The target was small ribosomal subunit protein uS10 from Borrelia duttonii.

Target sequence: MITKDKIRVRLFSFDVKILDQSAESIVRAVQKSKAQIKGPIPLPTKIKKYTVLRSPHVNKKSREQFEMRTHKRLIDILEPTSALMDSLMKLELPAGVEVDIKQ

Starting antibody Fv, numbered sequentially along each chain: VH: EVQLVESGGGLVKPGGSLRLSCAASGFNLKFRIMHWVRQTPEKRLEWVATISVLGGTTYFPDSVKGRFTISRDNAKNSLYLQMNSLRAEDTAVYYCARSRWGLQGGFVRRFDVWGQGTTVTVSS VL: DIVMTQTPLSLSVTPGQPASISCKSSQRVVLSNGLNLLNWYLQKPGQSPQLLIYYAMVLASGVPDRFSGSGSGTDFTLKISRVEAEDVGVYYCMQNYRITITFGGGTKVEIK

The predicted pose of the binder on its target:
């Protein structure tokens, strides 16, 4: 049965380098299967600020602020084959890259 | 929306068997690492089983290894736990739980969606 | 197995006051890249657990900013800046650093 299936792959990481490496790995796998691909599209970065105490004594003068930036990429794969899906499920992605797949 | 619904709990004697089911709705089970987690009467949480996206890899703690089997039927969007040789200490509320797609290292084996739970009581 | 120890076992808080919960692991749960594989869940009365915090400090979707997580390695803290009635329940820490996942024993938070 052939339908006009689309799968949506969202990638998340605090590290933009491993995120883009992971996105490229997915793109290359899709291109080998000749399935149609849209993206990777950068999505808005989520920024979360944190305060971290650097002194053994708690005081406001020794506080340091930290930013956690969650970078996001979107890849749409049109009409993926089962062989492509098997290949994607076997990809090894670096620690710190998270993937969400929706159909 | 996104839901997990467990069923199949009940009262069983020590040494008996029971099969739990978990029906998923609002998402496709085949893209998720899935788990069973139980909560004892003392309210302790214990991880019980994990199954990979393709079903080829399963993990269990020593306390249930060899007695429990986890399986999935992606066509029915369902997860199962077969429990054999049940003991009194297996008495708990059993939850199925979902995590994101992750291939190695277990970095995403945290539970972002939980079912309502099904109660298993093992007593004479 | 990695043993997760939570303190206190229970906590009674006046609404609007802060709360702090400690979780200590028997082994380090931090990856070489600095990511702490330490998570926090809340189980409200009569409900299933829900994810609050992952990577020790990252808020899960929909979790209010009054929740925060900190710590590294073996020592972790969950803080609620101003406790509200809806925050009542049992809080659990969990490590997913090893294949064998383990939870803390729980901390019950009640309104005084």
């Amino acid at each position: 049965m052939i339908t006009k299936d689309k799968i949506r792959v969202r990638l998340f990481s605090f590290d933009v380098k491993i995120l883009d490496q992971s996105a490229e790995s997915i793109v290359r796998a899709v291109q080998k299967s000749k399935a149609q691909i849209k993206g990777p599209i950068p999505l808005p970065t989520k920024i979360k600020k944190y305060t971290v105490l650097r002194s053994p004594h708690v005081n406001k003068k020794s506080r340091e602020q930290f930013e956690m930036r969650t970078h996001k990429r979107l890849i749409d794969i049109l009409e993926p084959t089962s062989a492509l899906m098997d290949s994607l499920m076997k990809l090894e992605l670096p620690a710190g890259v998270e993937v969400d797949i929706k159909q | 929306e996104v839901q997990l619904v467990e069923s199949g709990g009940g009262l069983v004697k020590p040494g008996g068997s029971l099969r739990l089911s978990c029906a998923a709705s609002g998402f496709n089970l085949k893209f998720r690492i899935m788990h069973w987690v139980r909560q004892t009467p003392e309210k302790r949480l214990e991880w019980v089983a994990t199954i990979s996206v393709l079903g080829g890899t399963t993990y269990f703690p020593d306390s249930v290894k060899g007695r429990f089997t986890i399986s999935r039927d992606n066509a029915k969007n369902s997860l199962y736990l077969q429990m054999n040789s049940l003991r009194a200490e297996d008495t708990a509320v059993y939850y199925c739980a979902r995590s994101r797609w992750g291939l190695q290292g277990g970095f995403v084996r945290r539970f972002d969606v939980w079912g309502q739970g099904t109660t298993v009581t093992v007593s004479s | 197995d990695i043993v997760m120890t939570q303190t206190p076992l229970s906590l009674s808080v006046t609404p609007g006051q802060p709360a702090s919960i400690s979780c200590k692991s028997s082994q380090r749960v931090v990856l070489s890249n600095g990511l702490n594989l330490l998570n926090w869940y809340l189980q409200k009365p009569g409900q299933s657990p829900q994810l609050l915090i992952y990577y020790a400090m990252v808020l899960a979707s929909g979790v209010p900013d009054r929740f925060s997580g900190s710590g590294s390695g073996t020592d972790f803290t969950l803080k609620i800046s101003r406790v509200e009635a809806e925050d009542v329940g049992v809080y659990y820490c969990m490590q997913n650093y090893r294949i064998t996942i383990t939870f803390g024993g729980g901390t019950k938070v009640e309104i005084k």

All structures and binding outcomes described here were predicted by computer, and none was measured.

## Variant 1: heavy 101

Heavy Trp101→Arg, in CDR-H3, was predicted to impair binding severely relative to the starting design. The tryptophan had rested against a hydrophobic patch formed by target Leu88, Met89, Val99 and Ile101. With arginine there, the antibody could not be placed reliably on the target. Exchanging a broad aromatic ring for a charged group probably left the patch without an adequate nonpolar partner. The starting design remained the incumbent, the best design so far.

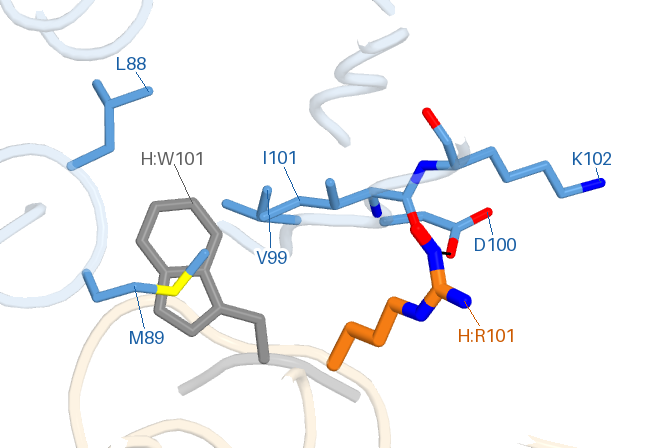
Heavy Trp101→Arg is shown with the old side chain in gray, the new one in orange and target residues, including Leu88, Met89, Val99 and Ile101, in blue. Throughout, dashed lines are the polar contacts of just the one model drawn; the text counts only contacts that most of the models share.

## Variant 2: CDR-H3 and CDR-L2

Heavy Leu103→Pro/Arg110→Gly with light Met57→Leu/Val58→Ile came out far behind in the prediction. In the incumbent, heavy Leu103 touched target Met89, and heavy Arg110 formed a salt bridge with target Glu98. Light Met57 lay against target Tyr50 and Met68, and light Val58 against target Phe14. The variant gave no dependable binding geometry. Glycine could not have preserved the salt bridge, and proline may have distorted the loop, but no single edit could be blamed.

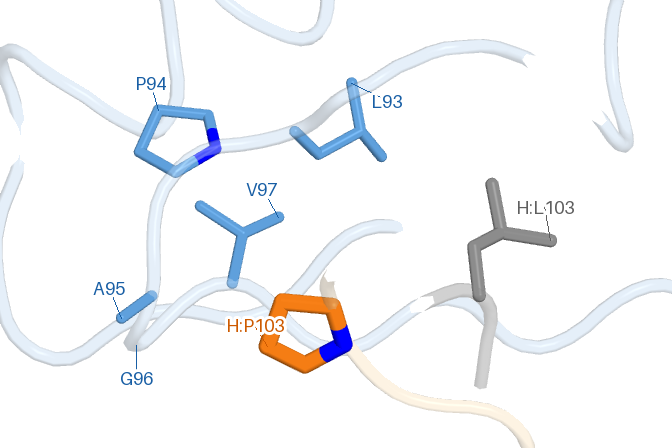
Heavy Leu103→Pro is shown near target Leu93 through Val97, with the old binder superimposed on the new pose.

## Variant 3: heavy 53

Heavy Val53→Pro, in CDR-H2, was predicted to be tolerated, with no real gain. Valine had contacted target Met89, whereas proline met target Met85 as the antibody shifted. Heavy Asn28 reached target Gln103, and heavy Lys30 hydrogen-bonded to target Thr3 and touched Asp5. Meanwhile, heavy Phe31 left target Met89 and Ile101, and heavy Arg32 lost its salt bridge to target Asp100. Gains and losses apparently cancelled, and the edit was not kept.

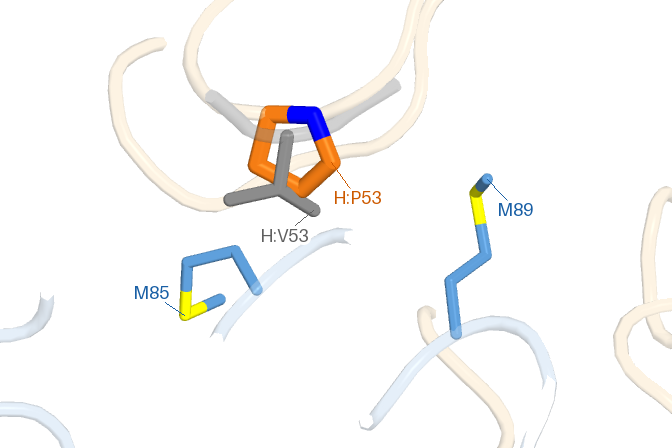
Heavy Val53→Pro is shown with target Met85 and Met89, the old binder overlaid on the new pose.

## Variant 4: CDR-H1, CDR-H3 and CDR-L2

Heavy Arg32→Tyr/Leu103→Phe/Arg110→Gly with light Met57→Leu was expected to be a much weaker binder. The edits removed the positive charges that had paired with target Asp100 and Glu98, and altered the side chains facing target Met89, Tyr50 and Met68. The modelled complex was too uncertain to reveal new contacts. Lost charge pairing along the acidic target strand was a plausible cause, though not an isolated one.

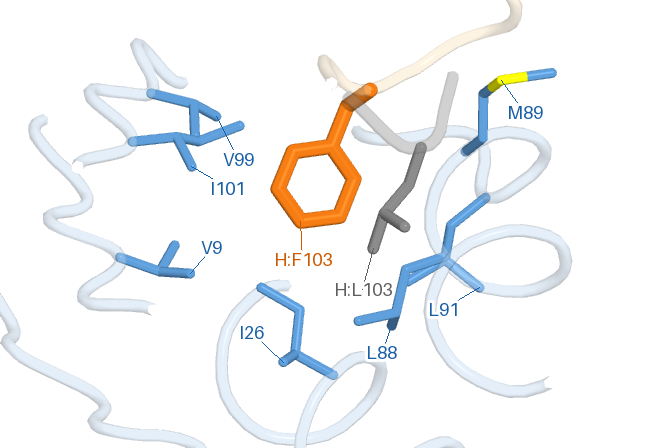
Heavy Leu103→Phe is shown with target residues including Leu88, Met89, Leu91 and Val99, the old binder overlaid on the new pose.

## Variant 5: heavy 103

Heavy Leu103→Phe alone was predicted to be harmless, leaving the design about level with the incumbent. The ring kept leucine's contact with target Met89 and extended to Leu91 and Leu93. Heavy Phe31 also reached target Ile7, and heavy Arg100 met target Asp100. The added contacts brought no evident benefit, and the edit was not retained. Its neutrality suggested that variant 4 had suffered from its other edits or from their combination.

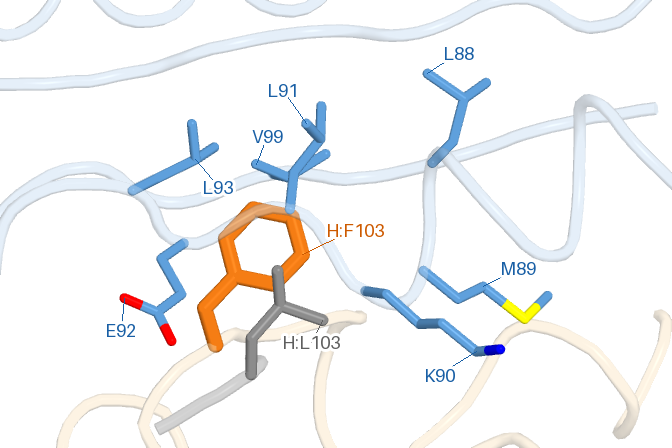
Heavy Leu103→Phe is shown beside target Leu88 through Leu93 and Val99.

## Variant 6: light 57

Light Met57→Ser, in CDR-L2, was predicted to be highly damaging. Methionine had nestled against target Tyr50 and Met68, while its backbone hydrogen-bonded to that tyrosine. No trustworthy arrangement emerged for the variant. Because serine could in principle make the same backbone bond, the likelier loss was the long, flexible, nonpolar side chain, a good match for aromatic and sulfur-containing neighbours.

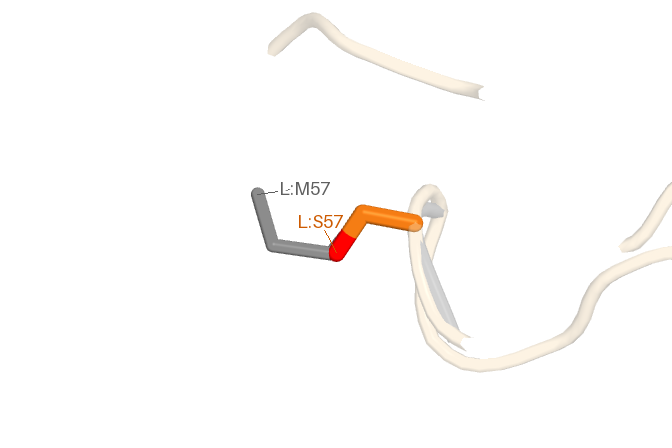
Light Met57→Ser is shown on its own, with the old binder superimposed on the new pose.

## Variant 7: loops of both chains

Heavy Arg32→Asn/Trp101→Pro with light Leu35→Met/Val58→Gly came out behind in the prediction. The replaced heavy residues had supplied the salt bridge to target Asp100 and the cover over the patch around target Met89. Both light residues had leaned on target Phe14. The new interface could not be defined with confidence, so the setback may have reflected lost charge, lost nonpolar surface or a changed loop shape.

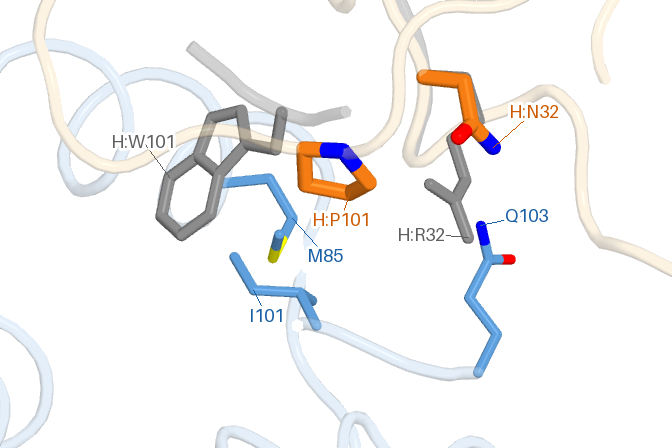
Heavy Arg32→Asn/Trp101→Pro is shown with target Met85, Ile101 and Gln103, the old binder overlaid on the new pose.

## Variant 8: heavy 32 and 103

Heavy Arg32→Lys/Leu103→Gly was predicted to improve binding. Lysine preserved the salt bridge from CDR-H1 to target Asp100. Glycine gave up leucine's contact with target Met89 but made a main-chain hydrogen bond with the backbone of target Val97. Further backbone-to-backbone bonds joined heavy Trp101 to target Val99 and heavy Gln104 to target Leu93, although light Tyr55 lost its packing against target Glu98.

Glycine's conformational freedom may have let CDR-H3 settle along the target backbone, much as neighbouring strands pair in a sheet, but the edits were not tested separately. Both were carried forward in the new incumbent.

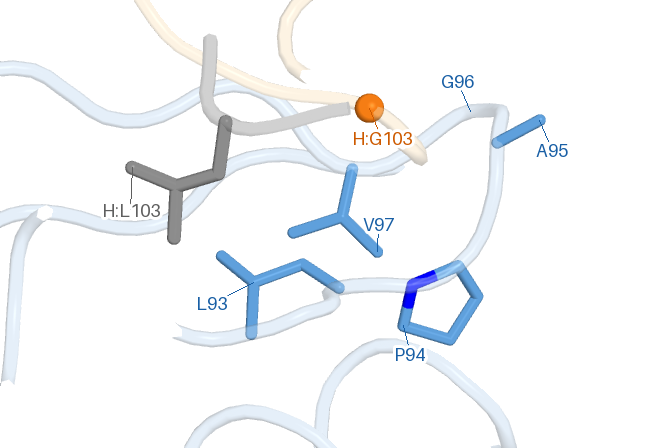
Heavy Leu103→Gly is shown beside target Leu93 through Val97, with the old binder superimposed on the new pose.

## Variant 9: heavy 31 and 101

Heavy Phe31→Trp/Trp101→Arg was predicted to be very harmful. Heavy Phe31 had contacted target Met89, Ile101 and Gln103. Heavy Trp101, besides its backbone bond, had covered target Leu88, Met89, Leu93, Val99 and Ile101. The variant's position on the target was left uncertain. As in variant 1, uncovering the hydrophobic patch offered an explanation, though the bulkier ring at heavy 31 might have contributed.

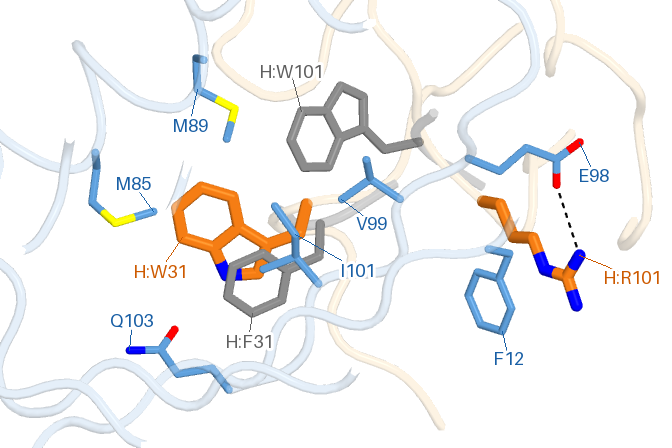
Heavy Phe31→Trp/Trp101→Arg is shown with target residues including Phe12, Met89, Glu98 and Ile101, the old binder overlaid on the new pose.

## Variant 10: adjacent pairs in CDR-H3 and CDR-L2

Heavy Trp101→Arg/Gly102→Ile with light Val58→Ile/Leu59→Arg came out ahead in the prediction. In place of tryptophan's broad hydrophobic contact, heavy Arg101 lay against target Phe12, Glu98 and Val99 and formed a salt bridge with the glutamate. Heavy Ile102, where glycine had only skimmed the surface, contacted target Met89 and Val99 and took over the backbone bond to Val99. Light Ile58 touched target Met68 as well as Phe14. Light Arg59, replacing a leucine that had hardly engaged, hydrogen-bonded through its backbone to target Lys48, while bringing like charges close.

Elsewhere, heavy Gln104 bonded to the backbone of target Ala95, and light Tyr55 again packed against target Glu98. Heavy Arg100 lost its contact with target Phe12 and its salt bridge to Glu98, and heavy Gly103 lost its bond to target Val97.

The contrast with variants 1 and 9 suggested that isoleucine had assumed tryptophan's nonpolar role, freeing arginine to pair with the nearby acid. The light edits could also have mattered. All four passed into the new incumbent.

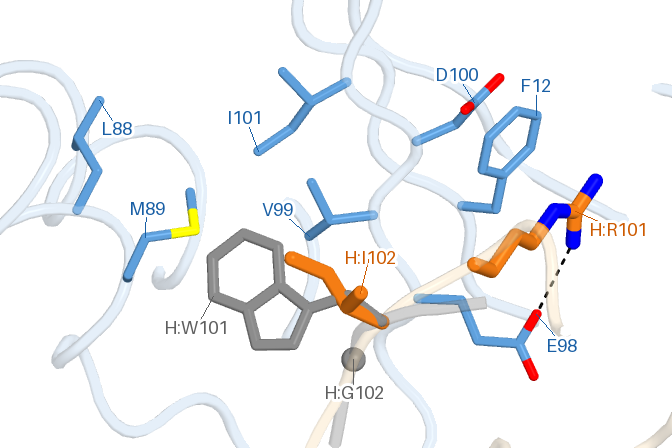
Heavy Trp101→Arg/Gly102→Ile is shown with target residues including Phe12, Met89, Glu98 and Val99.

## Variant 11: heavy 54 and light 33

Heavy Leu54→Phe with light Asn33→Leu was expected to be a weaker binder. In CDR-H2, phenylalanine added target Met85 to the existing contact with Met89. In CDR-L1, leucine merely grazed target Ala95, to whose backbone asparagine had hydrogen-bonded. Light Arg59 also lost its bond to target Lys48, while heavy Phe31 and Ile102 gained contact with target Ile7 and Ile101, respectively. The extra packing seemingly failed to repay the lost hydrogen bonds, and neither edit was kept.

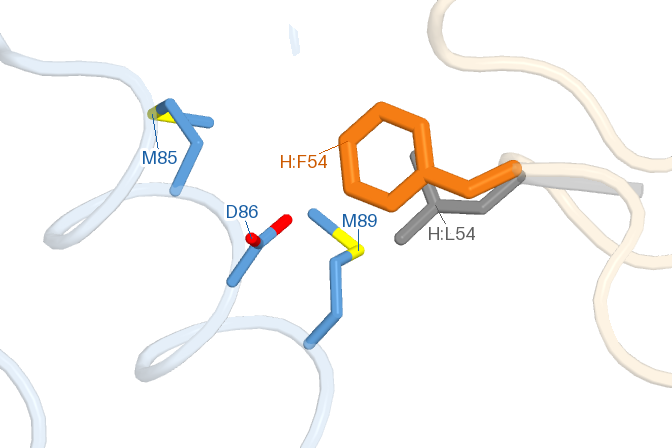
Heavy Leu54→Phe is shown beside target Met85, Asp86 and Met89.

## Variant 12: light 59

Light Arg59→Met was predicted to be essentially neutral. Methionine only brushed target Lys46 and Lys48, and both the backbone hydrogen bond and the close approach of positive charges disappeared. Relief of repulsion may have offset the lost bond. The incumbent kept its arginine.

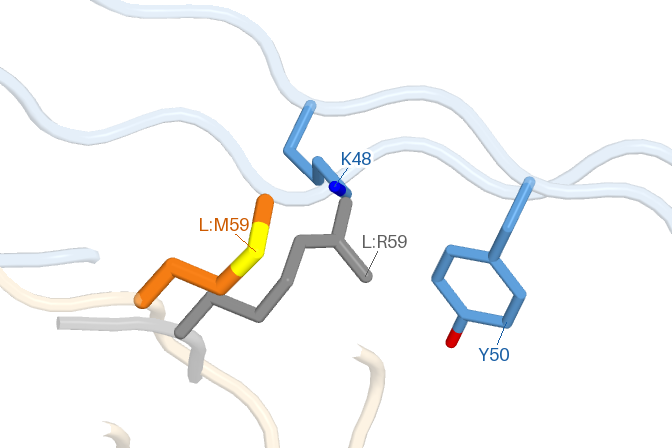
Light Arg59→Met is shown with target Lys48 and Tyr50.

## Variant 13: light 58

Light Ile58→Val, a return to the starting residue, was predicted to be slightly helpful. Valine held on to target Phe14 but no longer reached Met68, so the contacts did not explain the small gain. The result suggested that this isoleucine had not driven the advance in variant 10. The variant became the incumbent.

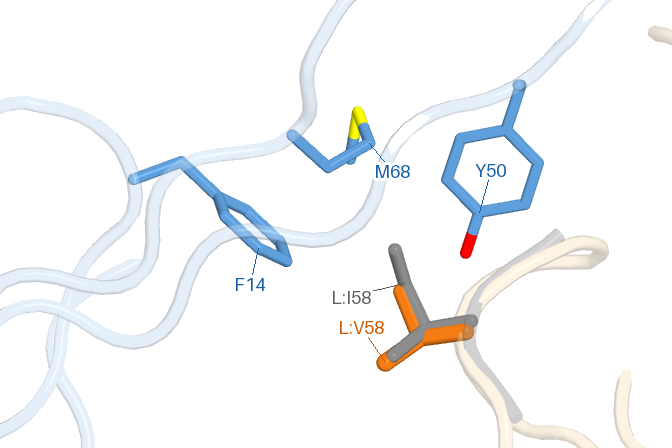
Light Ile58→Val is shown with target Phe14, Tyr50 and Met68.

## Variant 14: heavy 101 and 104

Heavy Arg101→Trp/Gln104→Ser was predicted to impair binding greatly. Arginine had paired with target Glu98 and touched Phe12 and Val99. Glutamine had lain against target Pro94 and Ala95, bonding to the latter's backbone. No reliable model of the new contacts was obtained. Tryptophan could not keep the salt bridge and may have competed with heavy Ile102 for the hydrophobic patch, while serine may have been too short to reach the target loop. Both edits were discarded.

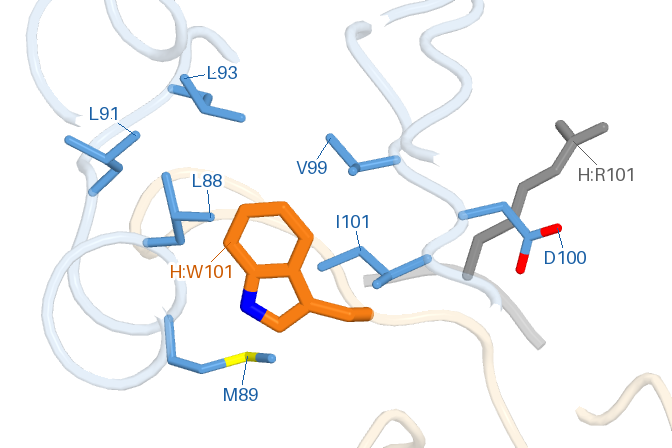
Heavy Arg101→Trp is shown with target residues including Leu88, Met89, Leu93 and Val99.

## The resulting design and the target's preferences

Variant 13 was the best design overall and came out far ahead of the start in the prediction, with an interface modelled at moderate confidence. It carried heavy Arg32→Lys/Trp101→Arg/Gly102→Ile/Leu103→Gly and light Leu59→Arg.

Final sequence: VH: EVQLVESGGGLVKPGGSLRLSCAASGFNLKFKIMHWVRQTPEKRLEWVATISVLGGTTYFPDSVKGRFTISRDNAKNSLYLQMNSLRAEDTAVYYCARSRRIGQGGFVRRFDVWGQGTTVTVSS VL: DIVMTQTPLSLSVTPGQPASISCKSSQRVVLSNGLNLLNWYLQKPGQSPQLLIYYAMVRASGVPDRFSGSGSGTDFTLKISRVEAEDVGVYYCMQNYRITITFGGGTKVEIK

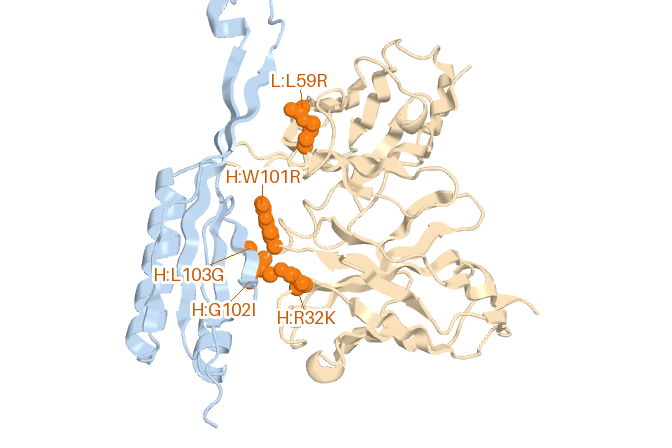
The whole final complex is shown with the target in pale blue, the binder in pale orange and the side chains that differ from the start as orange spheres.

The predictions favored a CDR-H3 that put a hydrophobic side chain against target Met89 and Val99 and hydrogen-bonded to the nearby backbone. Heavy Trp101 first served this purpose, but the preferred arrangement combined heavy Arg101, Ile102, Gly103 and Gln104, with nonpolar heavy Phe31, Val53 and Leu54 covering the target helix. Positive side chains suited the acidic strand, with heavy Lys32 and Arg100 facing target Asp100, and heavy Arg101 and Arg110 facing target Glu98. On the light chain, the favored design kept the long, nonpolar Met57 near target Phe66 and Met68, Leu35, Tyr55 and Val58 around target Phe14, and the polar Asn33 at target Ala95.

The predictions disfavored serine at light 57 and arginine at heavy 101 without a hydrophobic neighbour at 102. Removing salt bridges to the acidic strand or side-chain hydrogen bonds to target Ala95 also looked risky, though that evidence came from combined edits. Heavy 53 and light 59 each allowed a substitution, and extra nonpolar contact alone brought no predicted advantage.